# Reading an antibody interface on a tail tube protein

One aspartate on a helix of the target, a tail tube GTA-gp10-like protein, meets both chains of the starting antibody Fv at once. Around it lie a helical arginine, a hydrophobic patch, a strand bearing a tryptophan, and several acidic loops.

Target: MAIEEKPFPLDVNEARGEVALWVDDVPLVLAAEMGRLSAVSTRLQCKSLNDLFLRLSDVEAAATVAGIELLTVKGKPLEAITKLKLKHFGDCRVAFLAVLAHHFDGEDPGNVEAADKAA

Starting design: VH: QVQLQESGPGLVKPSETLSLTCTVSGGKFRYKIWSWIRQPPGKGLEWIGYIFGDIVPRYNPSLKSRVTISVDTAKNQFSLNLNSVTAADTAVYYCARTEIGTYMNGGTYEEIEVWGQGTPVTVSS VL: DIVMTQSPLSLPVTPGEPASMSCRSSQSLESFFGNNRLDWYLQKPGQSPQLLIYLASRRASGVSDRFSGSGSGTNFTLKISRVEAEDVGVYYCMQNFLTPTTFGPGTKVDIK

Modelled complex:
């Protein structure tokens, strides 16, 4: 019944607000720098930053694919997209919210020492 | 250690709007997930909805037509408005902070971890 | 919506003895990585709910190791190895796999 204990196979810089995500067996590291958010917004033809956040926080195929492709800083996002199924969208949504929350929270980079949660 | 405290009127007349405020102290406020949950007398818990930051609400479909959750960042507060109340809306109302993130193994979580004390609301003529 | 059910709804207990309760979901709560998005809360009389177990089996900070959670998919169990008087209250399971988040009806634990 134990939660999976093996370490994530990519280096995740939590101090910079990076977030781990698995799509199927494909590990990804996401980041939401403004340049990347702008790229997602352009791809989805969003009308505002607010619209972008709503699209990424929802279970929506176009936004999920764009988020995986354009917010990934480490890993193989195109391979992940070829394996993406509807059952993965919940995890993607949580990862997108987590990277957005960290990006706009203004948290101090030095305070992310481990407990039983990464964030 | 974050603390949440509900406030608002304890008695609301049928057909009127229930308005509650949650004041957040002792922690960071901006770009968190802020939730409302209620518990009718002698009954179980019902999730009302949440708001991410100040802009992304999600509501229980059973209440969606009547509910609004909003944020006042200047006051470190978030609020619940529930329109057109009936006796069925009588409950203890809780505000909460939902935690999201990832574990070191890459798994994800989304959990209601910090709760307010709750505020009883009666809908009665 | 994912429907959560719990049994028993009322569980009289004797201090010092073990107790067990179950939770079922109308569909699997297992995510891709194998995590089950099922939490357990205790609401003691007159208090707000407090998190006991998250992801089906992980104890929240400060929770006694007398509490353990297990199960996967649609079937989950919370156990108390040795009941204490302060364990009285209503135990709720909750799923956070899909919106809307939903709770079970609760198992009320009382001293016999």
């Amino acid at each position: 019944m134990a939660i999976e204990e093996k370490p994530f196979p990519l280096d995740v810089n939590e101090a910079r607000g990076e977030v781990a995500l698995w799509v199927d067996d494909v590990p990804l590291v996401l980041a939401a720098e403004m340049g990347r958010l702008s790229a997602v917004s352009t791809r989805l033809q969003c009308k505002s930053l607010n619209d972008l956040f709503l699209r990424l926080s929802d279970v929506e195929a176009a936004a999920t694919v764009a988020g995986i492709e354009l917010l990934t800083v480490k890993g193989k996002p195109l391979e992940a997209i070829t394996k993406l199924k509807l059952k993965h969208f919940g995890d993607c949504r949580v990862a997108f919210l987590a990277v957005l929350a960290h990006h706009f929270d203004g948290e101090d980079p030095g305070n992310v020492e481990a407990a039983d949660k990464a964030a | 250690q974050v603390q949440l405290q509900e406030s608002g009127p304890g008695l609301v007349k049928p057909s009127e709007t229930l308005s509650l405020t949650c004041t957040v102290s002792g922690g960071k406020f901006r770009y968190k997930i802020w939730s409302w949950i209620r518990q009718p007398p002698g009954k179980g818990l019902e999730w009302i909805g949440y708001i991410f930051g100040d802009i992304v609400p999600r509501y229980n479909p059973s209440l969606k037509s009547r509910v609004t959750i909003s944020v006042d960042t200047a006051k470190n507060q978030f609020s619940l408005n529930l329109n057109s109340v009936t006796a069925a809306d009588t409950a203890v109302y809780y505000c909460a902070r939902t935690e999201i993130g990832t574990y070191m193994n890459g798994g994800t979580y989304e959990e209601i971890e910090v709760w307010g004390q709750g505020t009883p609301v009666t809908v009665s003529s | 919506d994912i429907v959560m059910t719990q049994s028993p709804l009322s569980l009289p207990v004797t201090p010092g003895e073990p107790a067990s309760m179950s939770c079922r979901s109308s569909q699997s709560l297992e995510s891709f990585f194998g995590n089950n998005r099922l939490d357990w809360y205790l609401q003691k009389p007159g208090q707000s709910p407090q998190l006991l177990i998250y992801l089906a089996s992980r104890r929240a900070s400060g929770v006694s190791d007398r509490f353990s959670g297990s199960g996967s998919g649609t079937n989950f169990t919370l156990k108390i190895s040795r009941v204490e008087a302060e364990d009285v209250g209503v135990y709720y399971c909750m799923q956070n796999f899909l919106t809307p988040t939903t709770f079970g009806p609760g198992t009320k634990v009382d001293i016999k």

Structures and outcomes here are computed, with each effect judged from a predicted interface and nothing measured in a lab. Numbering runs sequentially along each chain, without an antibody numbering scheme. Each trial edits the current lead, initially the starting design.

## The charged helix face

In trial 1, introducing heavy-chain E110Q with light-chain R37Y and Y54D impairs predicted binding. In the current lead, heavy-chain Glu110 and light-chain Arg37 form salt bridges with target Arg93 and Asp91 respectively, while light-chain framework Tyr54 hydrogen-bonds to target Asp116. The variant cannot be placed reliably. Lost charge pairing is a plausible cause, but the three edits cannot be separated.

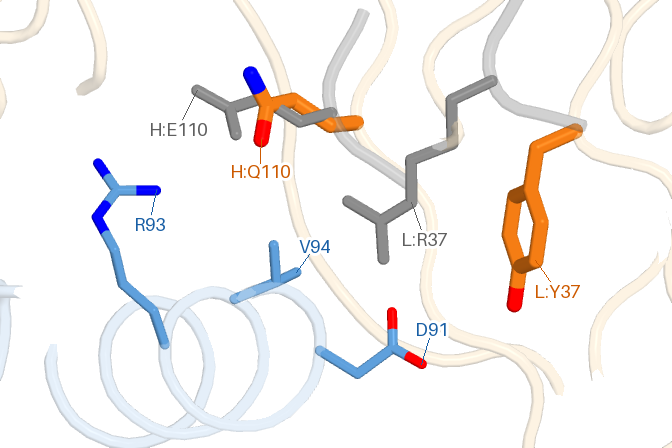
Heavy-chain E110Q and light-chain R37Y appear with old side chains in gray, new ones in orange, and target Asp91, Arg93 and Val94 in blue. Each close-up shows one of several predicted models, with close polar atoms joined by dashes; the text goes by what most predictions agree on, which may be fewer bonds.

With heavy-chain T108W, trial 2, modelled binding comes out far weaker than for the current lead. This CDR-H3 threonine hydrogen-bonds to target Asp91 and rests against target Val94. No dependable arrangement emerges for tryptophan, which lacks the hydroxyl and is probably too bulky.

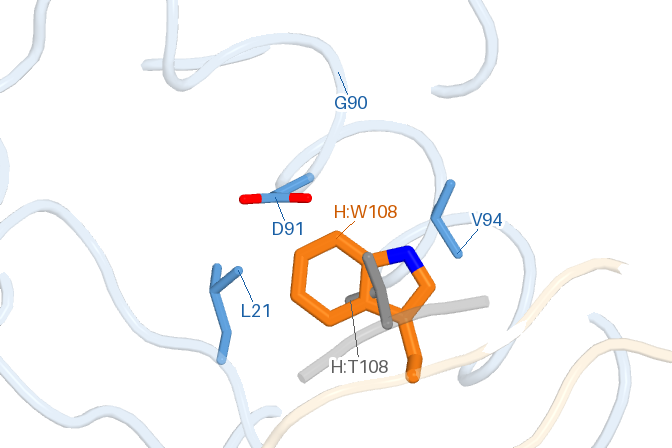
Heavy-chain T108W is overlaid on the earlier pose, beside target Asp91 and Val94.

Light-chain R37I, trial 3, is worth a look, because it greatly impairs predicted binding. Isoleucine cannot replace this CDR-L1 arginine's salt bridge to target Asp91, and the complex becomes uncertain. Because the edit comes alone, it suggests that this charge pair anchors the interface.

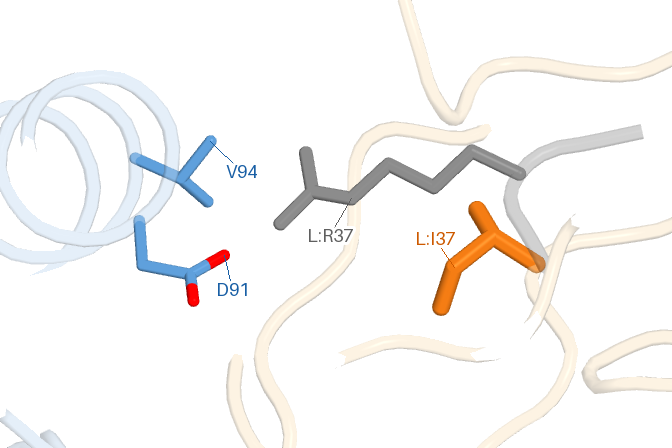
Light-chain R37I is shown with target Asp91 and Val94.

## The hydrophobic patch and the strands

In trial 4, introducing heavy-chain Y50I, I55M and Y103L has essentially no effect on predicted binding. In CDR-H2, position 50 loses its hydrogen bond to target Arg93, and position 55 keeps target Phe53 but leaves Asn50. Heavy-chain Leu103 grazes target Ala20, where tyrosine had no steady partner. As the binder shifts, light-chain Arg58 gains a salt bridge to target Glu5, perhaps offsetting the losses.

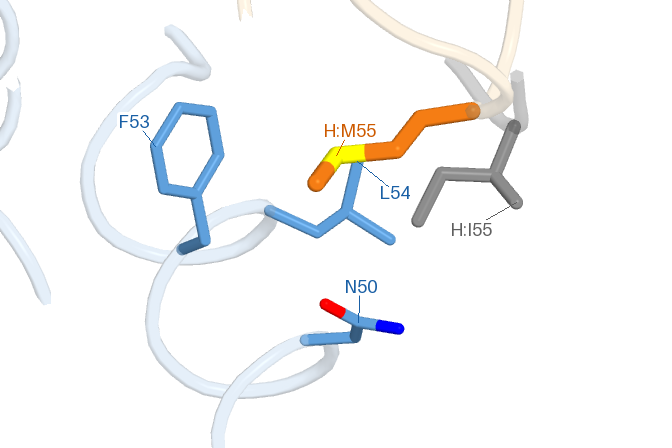
Heavy-chain I55M is shown near target Asn50, Phe53 and Leu54, with the old binder overlaid on the new pose.

With heavy-chain T102K, trial 5, computed binding comes out weaker than for the current lead. This CDR-H3 threonine lies against Val19 on a target strand. A long, charged lysine may suit that nonpolar contact poorly, though its placement is unresolved.

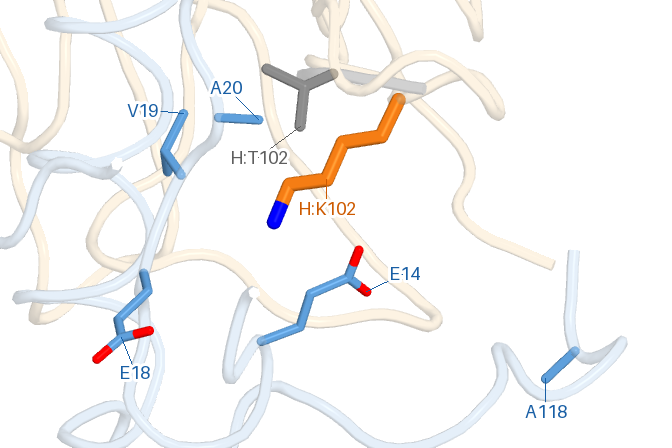
Heavy-chain T102K is shown with target Glu18, Val19 and Ala20.

Trial 6, heavy-chain Y103N with light-chain F32L and L55F, deserves a look, because it impairs predicted binding. Of the original residues, only light-chain Phe32 has steady contacts, against target Asp24 and His88. Losing its ring may matter, but three edits and no trustworthy structure leave the cause open.

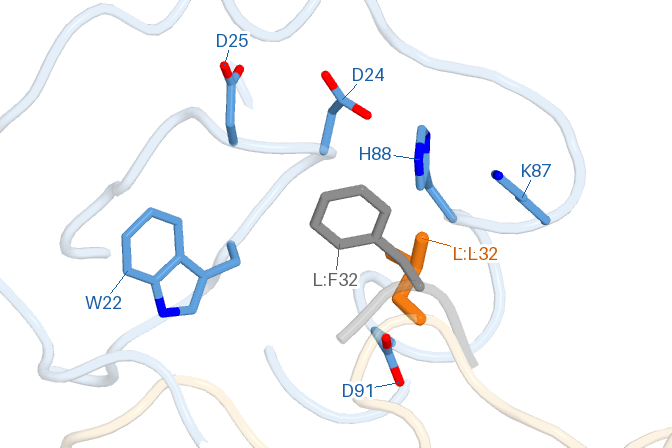
Light-chain F32L is shown with target Trp22, Asp24 and His88.

## The acidic loops and their neighbors

When introduced in trial 7, heavy-chain R30K leaves predicted binding about the same. The CDR-H1 arginine only brushes target Asp105, and lysine keeps the charge without a steady contact, so little seems to be at stake.

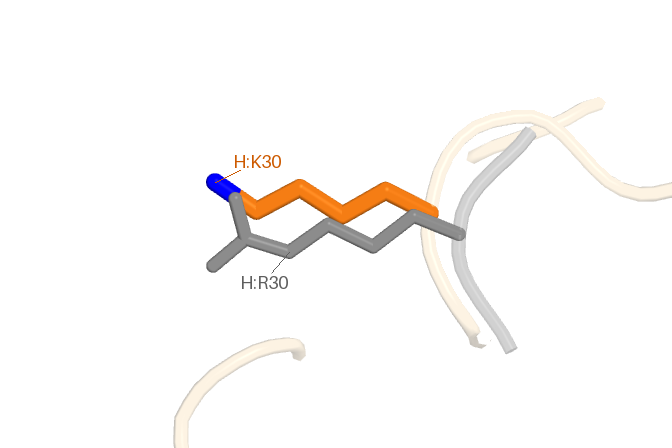
Heavy-chain R30K is shown with no target residue close enough to draw.

With heavy-chain Y31F and light-chain S31Y and F33I, trial 8, modelled binding comes out about equal to the current lead's. Heavy-chain Phe31 still meets target Phe104, suggesting that the ring suffices. In a shifted pose, light-chain Tyr31 covers target Gly90 and Asp91, where serine only skimmed the aspartate. Light-chain position 33 loses target Glu4 and Trp22, so gains and losses may cancel.

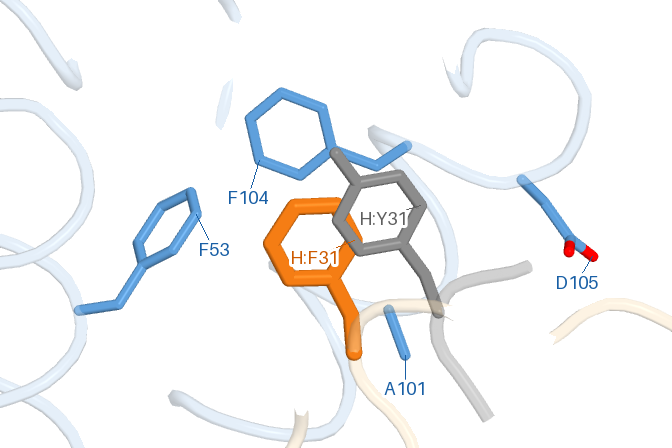
Heavy-chain Y31F is shown with target Phe53, Phe104 and Asp105.

Heavy-chain M104K, trial 9, is worth a look, because it improves predicted binding. The CDR-H3 methionine makes a backbone hydrogen bond with target Phe8. Lysine instead pairs its backbone with target Val112, lies against Glu14 and Glu113, and forms a salt bridge with the latter. A positive charge plausibly suits these acidic neighbors. Heavy-chain Thr102 also gains contacts with target Ala95 and Asn111. This variant is the first to replace the starting design as the current lead.

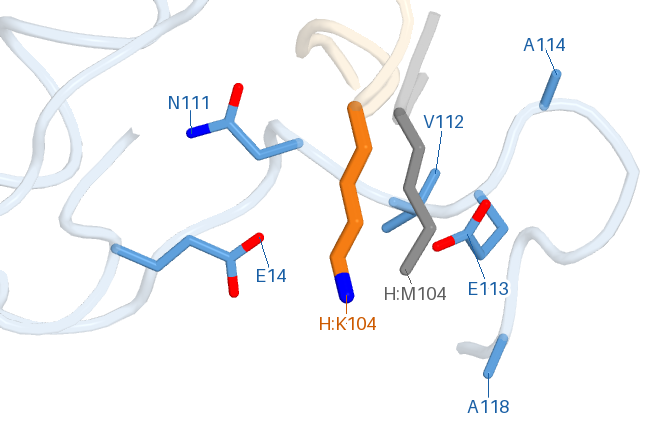
Heavy-chain M104K is shown with target Glu14, Val112 and Glu113.

In trial 10, introducing heavy-chain G106M and T108R with light-chain R58W severely impairs predicted binding. Beforehand, heavy-chain Gly106 skims the target strand around Ala20, heavy-chain Thr108 bonds to target Asp91, and light-chain Arg58 pairs with target Glu4. Crowding and lost polar partners could both contribute, but the variant has no reliable structure to check.

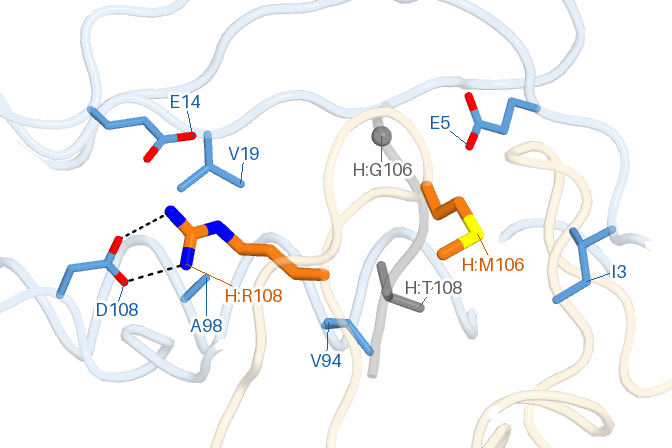
Heavy-chain T108R and G106M are shown with target residues including Val19, Val94 and Ala98.

With heavy-chain I55S and N105I and light-chain T99L, trial 11, computed binding comes out stronger than for the current lead. Heavy-chain Ser55 trades packing against target Asn50 and Phe53 for a hydrogen bond to that asparagine. Heavy-chain Ile105 keeps the bond to target Trp22, which uses the binder's backbone. Light-chain Leu99 in CDR-L3 reaches target Arg93, where threonine had no steady contact. Other contacts come and go as the binder shifts, so no single edit earns the credit. All three carry forward.

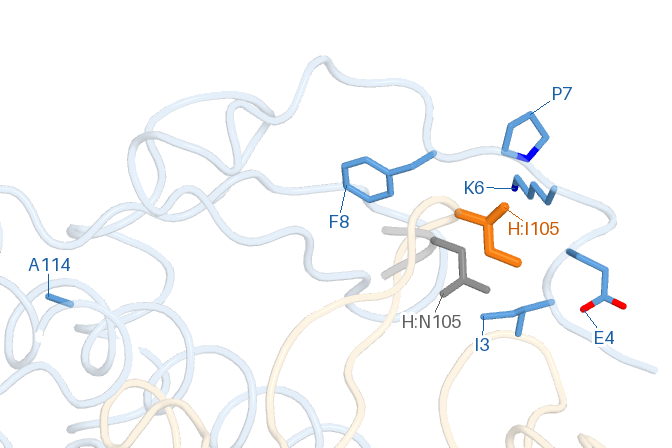
Heavy-chain N105I is shown with target Lys6, Pro7 and Phe8.

## Heavy-chain loops against the helices

Trial 12, heavy-chain I100L, T102Q and Y109F, merits a look, because it sharply impairs predicted binding. The original CDR-H3 residues touch target Leu97, Val19 and Ala20, and, faintly, Val94. The variant's placement is uncertain. Isoleucine and threonine both branch near the backbone, so replacing them may disturb the loop's fit.

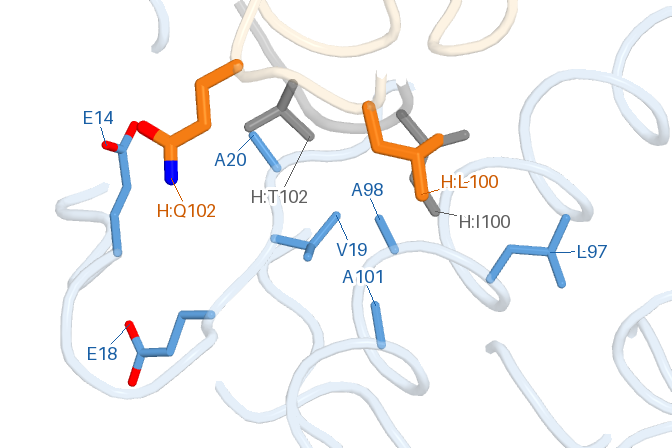
Heavy-chain T102Q and I100L are overlaid on the earlier pose, near target Val19, Ala20 and Leu97.

In trial 13, introducing heavy-chain G101I and Y109D with light-chain G34N greatly impairs modelled binding. Heavy-chain position 101 loses a glancing contact with target Ala98, heavy-chain position 109 still grazes target Val94, and light-chain position 34 stays unengaged. These contacts do not explain the drop. Replacing two flexible glycines may reshape the loops: the binder shifts, and heavy-chain Thr102 leaves target Val19.

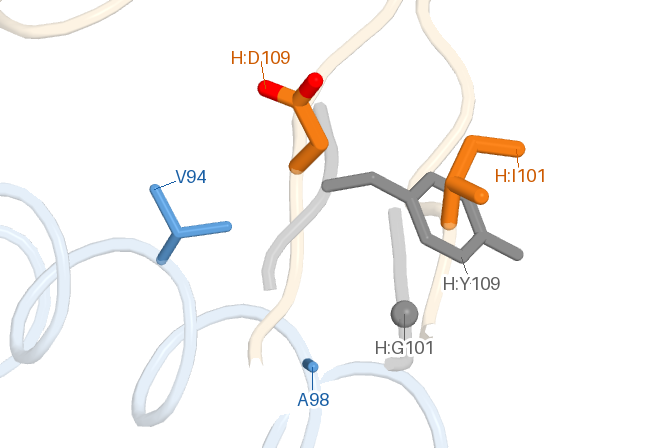
Heavy-chain Y109D and G101I are shown with target Val94 and Ala98.

With heavy-chain R58Q and Y103M and light-chain F33I, trial 14, predicted binding comes out far weaker than for the current lead. Heavy-chain Arg58 in CDR-H2 hydrogen-bonds to target Ser57 and the Leu54 backbone, light-chain Phe33 lies against target Lys6 and Trp22, and heavy-chain Tyr103 has no steady partner. The shorter, neutral glutamine may fail to reproduce arginine's bonds, but the edit is not isolated and the new contacts are unknown.

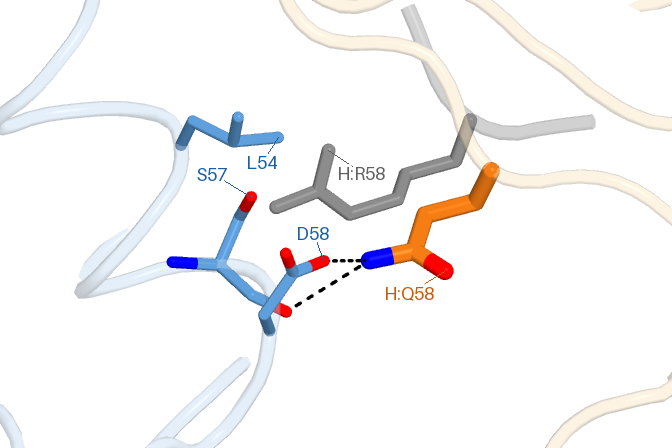
Heavy-chain R58Q is shown with target Leu54, Ser57 and Asp58.

## The tryptophan strand and the adjoining helix

Trial 15, light-chain F32N, F33H and F97Q, is worth a look, because it improves predicted binding. Light-chain Phe32 by now only brushes target Asp91, whereas asparagine hydrogen-bonds to it and to the target backbone at Trp22 and Asp24. Light-chain His33 gives up target Lys6 but stays against Trp22, adding hydrogen bonds to the Asp24 backbone and Asp25. Light-chain Gln97 loosens the contact with target Lys87, and the shifted pose brings light-chain Arg37 near the like-charged target Arg93. The new polar network plausibly outweighs those costs. All three edits join the current lead.

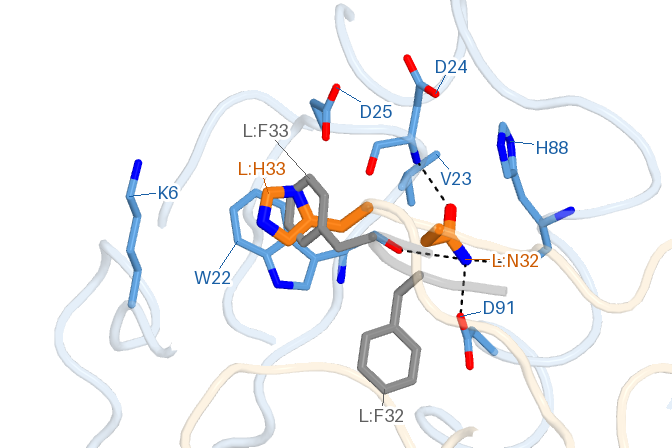
Light-chain F32N and F33H are shown with target Trp22, Asp24, Asp25 and Asp91.

When introduced in trial 16, heavy-chain E110Y impairs predicted binding. Tyrosine keeps this CDR-H3 position against target Val94 but loses the salt bridge to target Arg93. The binder moves, and light-chain His33 loses both hydrogen bonds. Consistent with trial 1, the position appears to need its negative charge.

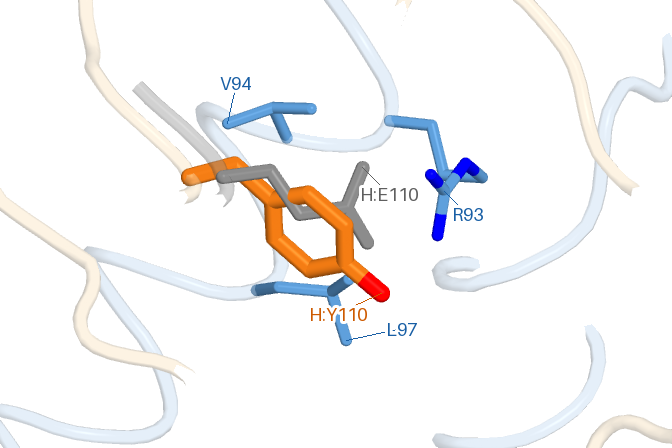
Heavy-chain E110Y is shown with target Arg93, Val94 and Leu97.

With heavy-chain F52M, trial 17, modelled binding comes out weaker than for the current lead. The CDR-H2 phenylalanine spans target Leu97, Leu100 and Ala101, while methionine reaches only the first. The pose shifts, costing hydrogen bonds to target Trp22 and Asp91. A broad, rigid ring probably covers this patch better than a flexible chain.

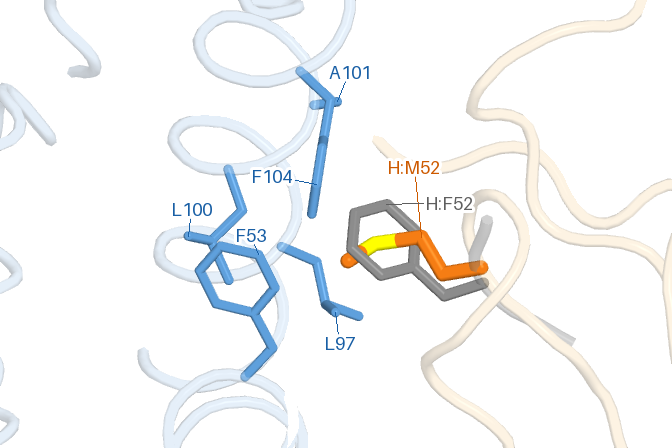
Heavy-chain F52M is shown with target Leu97, Leu100 and Ala101.

## The whole interface

The best design comes from trial 15 and carries heavy-chain I55S, M104K and N105I with light-chain F32N, F33H, F97Q and T99L. Its predicted binding is far better than the starting design's, though the modelled interface is only moderately certain.

Final design: VH: QVQLQESGPGLVKPSETLSLTCTVSGGKFRYKIWSWIRQPPGKGLEWIGYIFGDSVPRYNPSLKSRVTISVDTAKNQFSLNLNSVTAADTAVYYCARTEIGTYKIGGTYEEIEVWGQGTPVTVSS VL: DIVMTQSPLSLPVTPGEPASMSCRSSQSLESNHGNNRLDWYLQKPGQSPQLLIYLASRRASGVSDRFSGSGSGTNFTLKISRVEAEDVGVYYCMQNQLLPTTFGPGTKVDIK

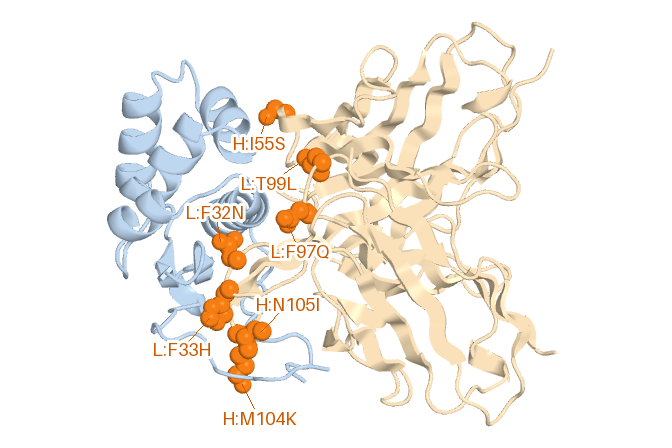
The final complex shows the target in pale blue and the binder in pale orange, with side chains that differ from the start as orange spheres.

The predictions favor complementary partners on the charged helix: light-chain Arg37 and a small, hydroxyl-bearing heavy-chain Thr108 for target Asp91, and acidic heavy-chain Glu110 for target Arg93. They favor an aromatic ring at heavy-chain position 52 over the hydrophobic patch, and compact heavy-chain Thr102 against target Val19. Lysine is preferred to methionine at heavy-chain position 104, although its salt bridge does not persist in the final model.

On the weaker evidence of grouped edits, they also favor hydrogen-bonding side chains at light-chain positions 32 and 33 and heavy-chain positions 55 and 58, and keeping the loop glycines. They argue against bulk at heavy-chain position 108, long side chains at heavy-chain position 102, and removing either salt bridge to the charged helix.